The target was a helix-turn-helix transcriptional regulator from the *Burkholderia cepacia* complex, possibly one domain of a longer protein. Proteins with this fold typically bind DNA.

Target sequence: MRTSVQSPPAKPAPLKLYRIAEVARMLGVCRATVYNLVRDDRLTLVKIGRRASGITAASVEALVTNRSVE

Starting binder, a minibinder of 94 residues: QNSNLSPAEQRREARIVHRELERLLERMEEIIESEEMSPREKRRALRRIFRIVERIKRIYRNNRRAMRVIRNHDGIMEWRYEMFEEAEEEEEQQ

Folding the sequences together gives this model.
């Protein structure tokens, strides 16, 4: 018996976004530090609909992996 | 002119100010993201927040550690306000 899970195409995932407060908690920093990382292009802040904003999960992941490079 | 705080006292005041400014940042985010406030109401509430920041600057003007925290938060808040205004302009054009 053979089961293959390769058939379901993984459509491009929707952009996963975190709120500023969530990123602050994830990184163990204050809100101001998260905003400074956005201003420095270390994190990417995008708008959601009318006024909500979120930080892309991809930018958080890139920040964490790039911090290991010295 | 009261600049004789010990380094420990300066750090304590800077921590108090930091907590207050973090709370103001959170409130600013809540105002910007509100679906119940009109843009005019949002601008009015945000101006009130900036007036509070100006009062904090005057209270702590002789504490260099606190002023460093204040200027950093003030710059962030002004930058965030500019993003709000840019978003409002885009919606008015649609």
């Amino acid at each position: 018996m053979r089961t293959s899970v390769q058939s379901p195409p993984a459509k491009p995932a929707p952009l996963k976004l975190y709120r500023i407060a969530e990123v602050a908690r994830m990184l163990g920093v204050c809100r101001a530090t998260v905003y400074n990382l956005v201003r420095d292009d270390r994190l990417t802040l995008v708008k959601i609909g009318r006024r909500a904003s979120g930080i892309t999960a991809a930018s958080v992941e890139a920040l964490v992996t790039n911090r290991s490079v010295e | 002119q009261n600049s004789n705080l010990s380094p420990a006292e300066q750090r304590r005041e800077a921590r108090i100010v930091h907590r207050e400014l973090e709370r103001l940042l959170e409130r600013m985010e809540e105002i910007i993201e509100s679906e119940e406030m009109s843009p005019r109401e949002k601008r009015r509430a945000l101006r009130r927040i900036f007036r509070i920041v100006e009062r904090i600057k005057r209270i702590y003007r002789n504490n260099r550690r606190a002023m460093r925290v204040i200027r950093n938060h003030d710059g962030i808040m002004e930058w965030r306000y500019e993003m709000f205004e840019e978003a409002e302009e885009e919606e008015e054009q649609q």

All structures and outcomes here were computed by a structural model, not measured, so the effects described are likely but unverified.

The site was rich in arginine. Target helices contributed R31, A32, Y35, N36, V38 and R39, strands contributed L45, K47 and A52, and loops contributed R19, C30, R50 and R51. The binder met this surface mainly with two helices. On helix 1, H18 and E22 sat by C30, and E22 also reached R31 and hydrogen-bonded to the backbone of R31 and A32. L25 lay against R31, A32 and Y35, E26 and E29 formed salt bridges with R31, and E33 paired with R19. On helix 3, N72 hydrogen-bonded to N36, while H73, I76, W79, R80 and M83 covered A32, Y35 and their neighbors, and E90 paired with K47. K42, on helix 2, lay near the like-charged R51.

### E26Q + W79M

The first mutant changed two helices of the starting design. On helix 1, E26 contacted R31 and formed a salt bridge with it. On helix 3, W79 covered Y35, V38 and R39.

The double swap ranked worse, and the starting design was kept. The binder settled in a different pose, in which Q26 had no steady target contact and M79 touched I20, Y35 and V38 but no longer R39. Methionine lacks tryptophan's broad aromatic surface, which may have contributed, but the two swaps were not separated.

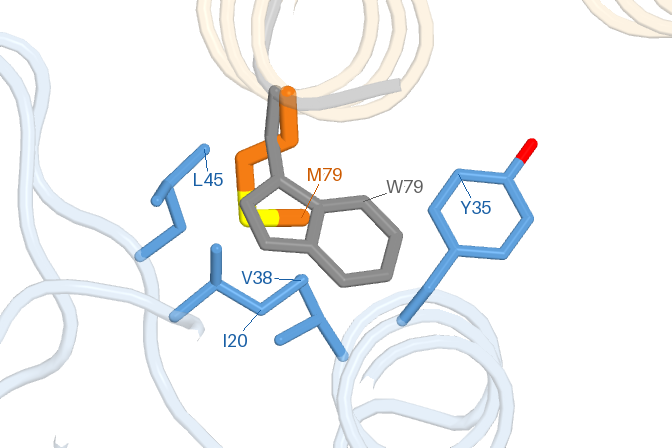
W79M, with the old side chain in gray, the new one in orange and target residues I20, Y35, V38 and L45 in blue; the old binder is laid onto the new pose. These views use one predicted model apiece and draw its polar contacts as dashes; the discussion ignores those that don't recur across predictions.

### E33R + R80T

Both swaps were made in the starting design. E33, on helix 1, formed a salt bridge with R19 and touched A52. R80, on helix 3, rested against Y35.

The pair was predicted to be very harmful, and neither swap was kept. The model could not place this mutant reliably, so no new contacts can be described. R33 would have put a positive charge near R19 in place of a negative one, a plausible source of trouble, though R80T may have contributed.

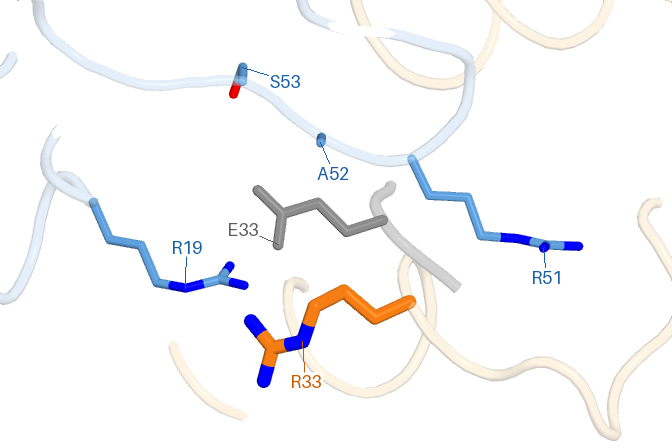
E33R beside target residues R19, R51, A52 and S53.

### E26Q + R80L

This mutant, again built on the starting design, removed two charges. E26 had its salt bridge with R31, and R80 its contact with Y35.

Predicted affinity increased greatly, and both swaps were carried forward. Q26 still lay against R31 without the salt bridge, and L80 still touched Y35. M83 lost its contact with L45. A nonpolar side chain probably suits the ring of Y35, but the gain belongs to the pair; the contacts alone do not explain its size.

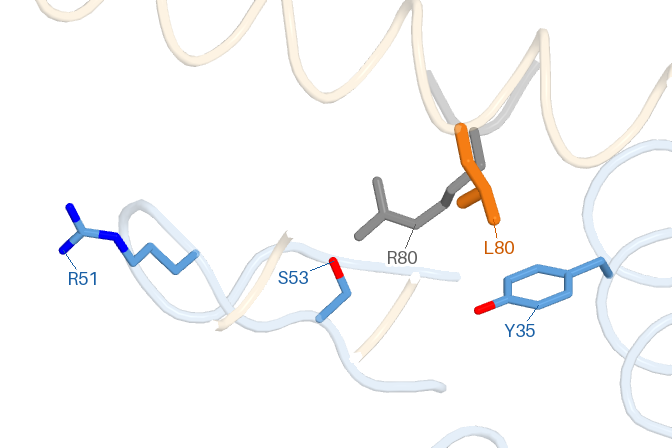
R80L beside target residues Y35, R51 and S53.

### E22R + L80F

In the best design so far, E22 on helix 1 touched C30 and R31, and its side chain hydrogen-bonded to the backbone of R31 and A32. L80, newly introduced on helix 3, lay against Y35.

The mutant ranked far worse, and E22 and L80 stayed. No dependable pose emerged. An arginine at position 22 would bring like charge toward R31, which may explain part of the loss; the effect of L80F cannot be judged separately.

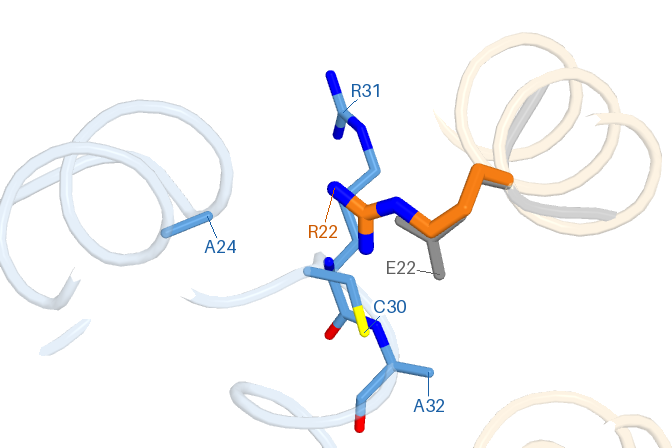
E22R beside target residues A24, C30, R31 and A32, with the mutant laid onto the earlier design's pose.

### E22H + E33A

Here two glutamates of helix 1 were replaced: E22, with its contacts to C30, R31 and A32, and E33, which paired with R19 and touched A52.

A large predicted loss followed, and the best design so far was unchanged. The model gave no trustworthy placement for either new side chain. Neither histidine nor alanine carries the full negative charge of glutamate, so weaker pairing with the target's arginines is a reasonable inference for the combination.

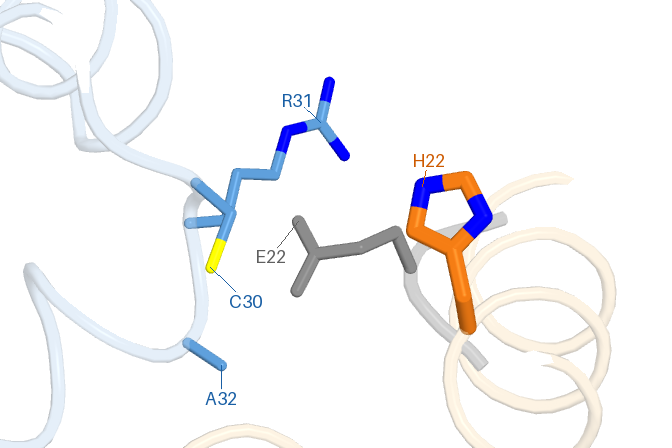
E22H beside target residues C30, R31 and A32.

### E22Q + N72D

Glutamine is close to glutamate in size but uncharged, so E22Q kept the length of the side chain facing C30, R31 and A32. On helix 3, N72D replaced the asparagine that hydrogen-bonded to N36 with an acid.

Even these modest changes in shape were predicted to be very harmful together, and neither was retained. The binding pose again became unreliable. Loss of charge at position 22 may have mattered, but the new charge at position 72 is an equally open possibility.

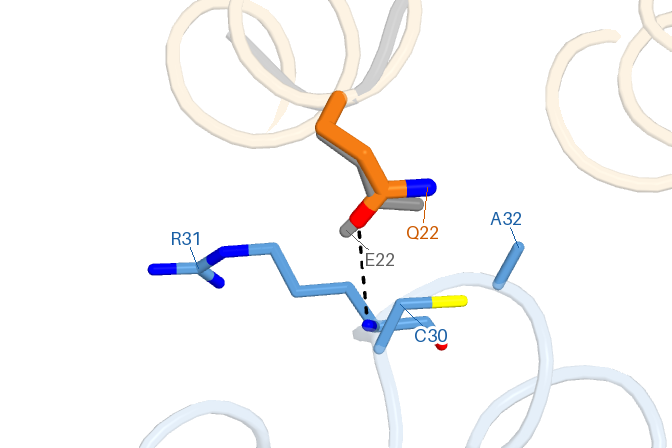
E22Q beside target residues C30, R31 and A32.

### E33W + G75E

E33 still offered its salt bridge to R19 and its contact with A52. G75, on helix 3, made only marginal contact with R39.

The mutant ranked worse, though not drastically, and was set aside. W33 hydrogen-bonded to S53 and lay against it, while E75 formed a salt bridge with R39. These new contacts did not make up for what was lost; the missing charge pairing with R19 is one likely reason.

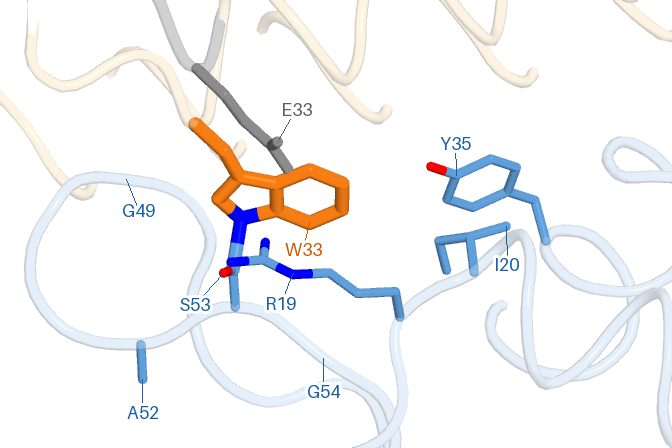
E33W beside target residues R19, I20, Y35, G49, A52, S53 and G54.

### E22V + Q26E

E22V replaced the acid beside C30, R31 and A32 with a nonpolar side chain. Q26E restored the starting residue at a position where glutamine now rested against R31.

Predicted affinity decreased greatly, so E22 and Q26 remained. The model found no reliable arrangement. Since valine can neither pair with arginine nor hydrogen-bond through its side chain, E22V is a plausible culprit. The starting design tolerated E26, although with R80 rather than L80.

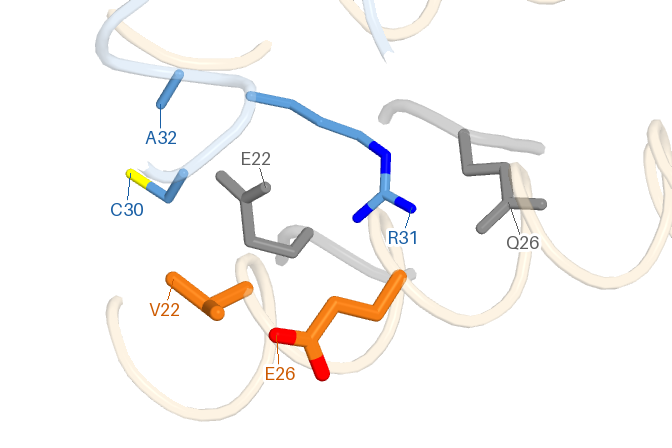
E22V and Q26E beside target residues C30, R31 and A32.

### E29R

This single swap tested the middle of helix 1. E29 formed a salt bridge with R31, and it hydrogen-bonded to Y35 and lay against it.

The change was predicted to be severely harmful, and E29 was kept. No reliable pose was obtained. With no second swap to share the blame, the loss can be assigned to this position, probably because arginine replaced attraction to R31 with repulsion.

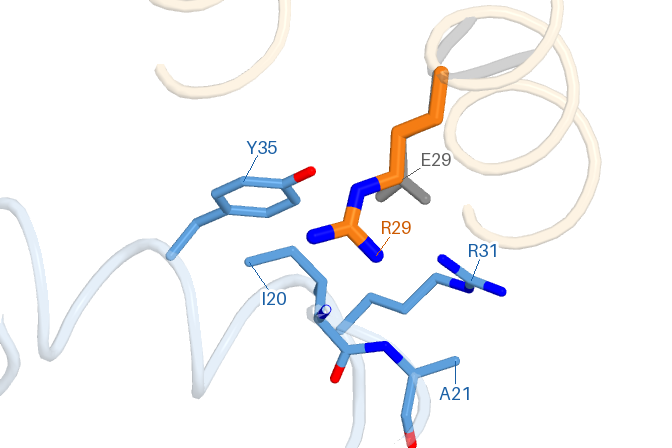
E29R beside target residues I20, A21, R31 and Y35, with the mutant laid onto the earlier design's pose.

### L25E + L80N

Two leucines were made polar. L25, on helix 1, covered R31, A32 and Y35, and L80, on helix 3, covered Y35.

The mutant ranked far worse, leaving both leucines in place. Its pose could not be trusted. Polar groups are poor substitutes for leucine against A32 and the ring of Y35, a likely reason that could apply to either swap.

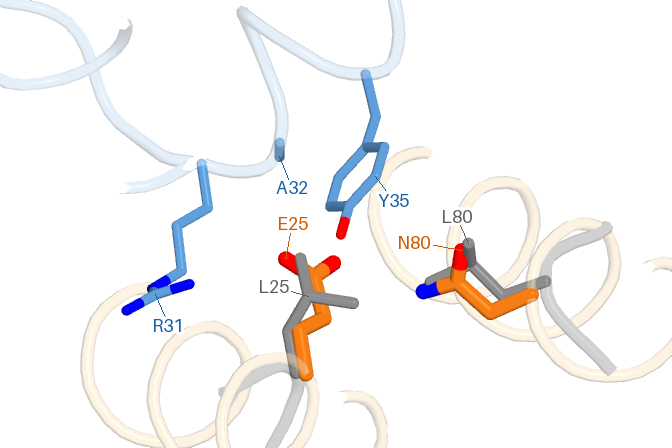
L25E and L80N beside target residues R31, A32 and Y35, with the mutant laid onto the earlier design's pose.

### G75S

G75 on helix 3 offered no side chain and scarcely met R39. Serine added a small hydroxyl group.

Predicted affinity increased, and S75 joined the best design so far. The S75 side chain hydrogen-bonded to R39, and the residue's backbone did too. A small polar group probably suited this spot, and as a single swap it earned the gain itself.

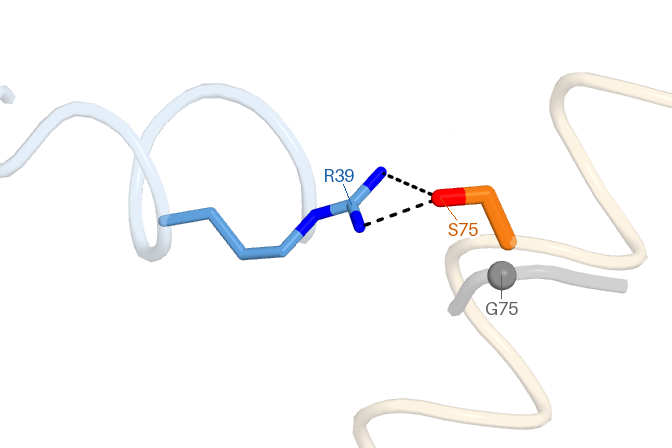
G75S beside target residue R39.

### E22D

This swap kept the negative charge at position 22 but shortened the side chain that had met C30, R31 and A32.

It was predicted to be very harmful, and E22 stayed. D22 made only fleeting contact with C30, R31 and A32. The likeliest reading is that aspartate was too short: charge alone was not enough here.

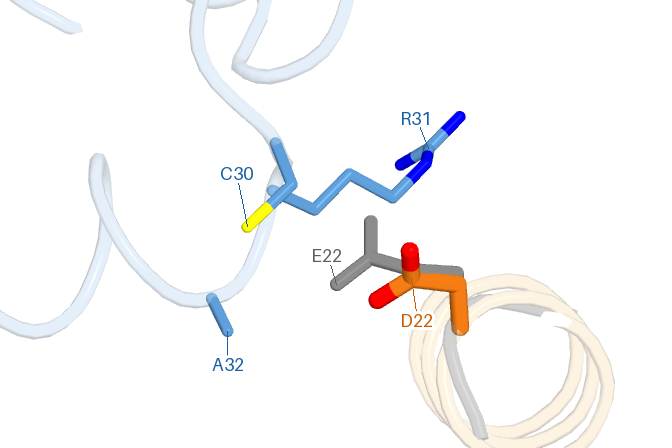
E22D beside target residues C30, R31 and A32.

### L25D

L25, still resting on R31, A32 and Y35, was replaced with a short acid, this time alone.

A large predicted loss resulted, and leucine was retained. No reliable pose remained. The nearby R31 might seem to welcome an acid, but losing the nonpolar surface facing A32 and Y35 probably cost more.

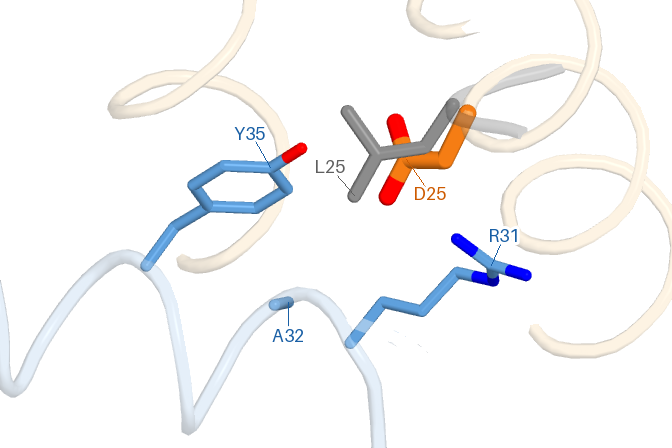
L25D beside target residues R31, A32 and Y35, with the mutant laid onto the earlier design's pose.

### K42W + E91Y

K42, on helix 2, sat near the like-charged R51. E91, toward the end of helix 3, formed a salt bridge with R50. Both became aromatic.

The mutant ranked better, and both swaps were carried forward. W42 lay against R51 and Y91 against R50. Elsewhere, M83 regained its contact with L45 and its backbone hydrogen-bonded to K47, while the backbone of M37 hydrogen-bonded to R51. Aromatic rings can pack well against arginine, which may explain the gain, but the swaps were not tested apart.

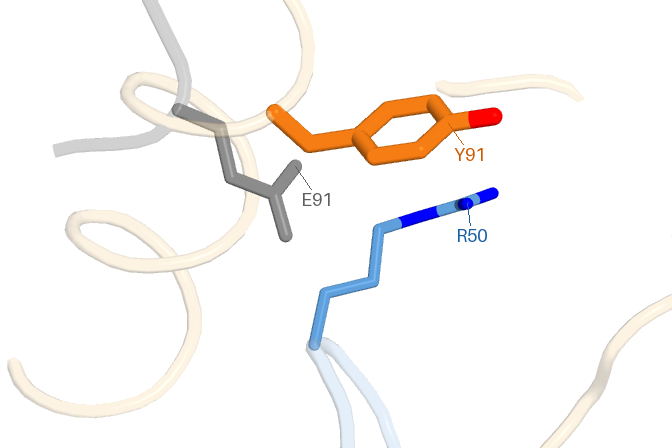
E91Y beside target residue R50.

### E22K + F84K

Lysine replaced both E22, at its usual place by C30, R31 and A32, and F84, a helix 3 residue resting on K47 and R51.

Predicted affinity fell sharply, and neither lysine was kept. The model again lost a dependable pose. Both swaps would set positive charge near positive target residues, so repulsion is a likely shared cause.

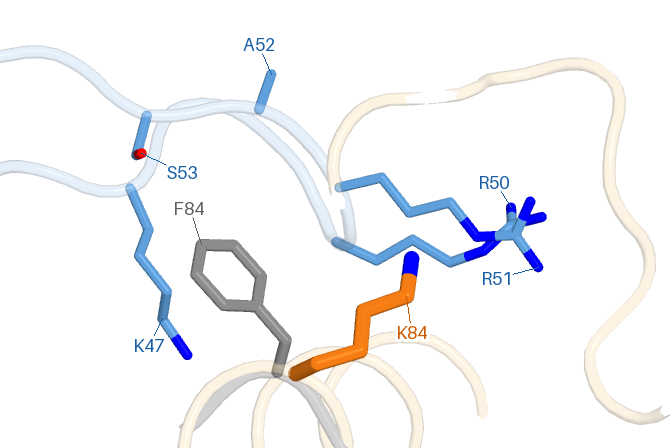
F84K beside target residues K47, R50, R51, A52 and S53, with the mutant laid onto the earlier design's pose.

### E33S + E88L

E33 held its salt bridge with R19. E88, on helix 3, lay against R50 and formed salt bridges with R50 and R51.

This mutant ranked worse, and the best design so far stood. S33 and L88 each made only slight contact with R51, and W42 lost its hold on R51. Removing two acids from an arginine-rich surface probably weakened it, though their shares are unknown.

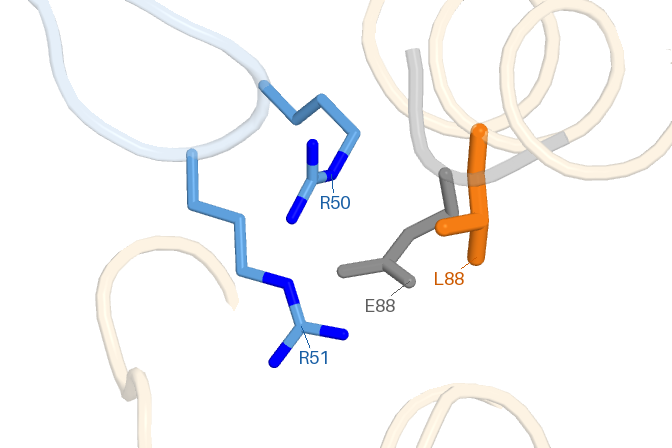
E88L beside target residues R50 and R51.

### The final design

The overall best was the mutant carrying E26Q, R80L, G75S, K42W and E91Y, which ranked far better than the starting design and had a confidently predicted interface.

Final binder sequence: QNSNLSPAEQRREARIVHRELERLLQRMEEIIESEEMSPREWRRALRRIFRIVERIKRIYRNNRRAMRVIRNHDSIMEWLYEMFEEAEEEYEQQ

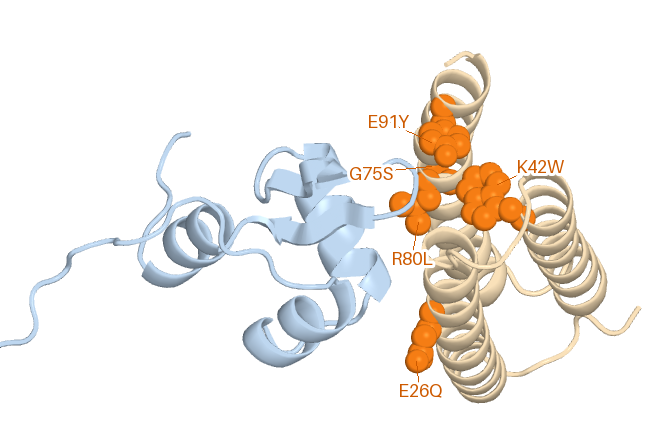
The whole final complex, with the target in pale blue, the binder in pale orange and the side chains that differ from the start as orange spheres.

### What this target wants from a binder

The predictions favor a long acid at position 22. Every replacement there did badly, and aspartate, tested alone, showed that charge without length falls short. Position 29 also favors an acid facing R31, and arginine should be avoided there. Position 25 calls for a nonpolar side chain, since aspartate alone was very harmful.

Acids at 33 and 88 appear useful near R19, R50 and R51, but their replacements were always tested alongside other swaps. The same doubt covers keeping W79, N72 and F84. At 75, a small hydroxyl side chain facing R39 is favored on its own evidence.

Leucine at 80, against Y35, and aromatics at 42 and 91, against R51 and R50, belonged to successful pairs, so their separate worth is unsettled. Glutamine at 26 appeared in both a better and a worse mutant, so its effect seems to depend on context. Above all, the predictions advise against adding positive charge near the target's arginines and against polar groups where leucine meets A32 and Y35.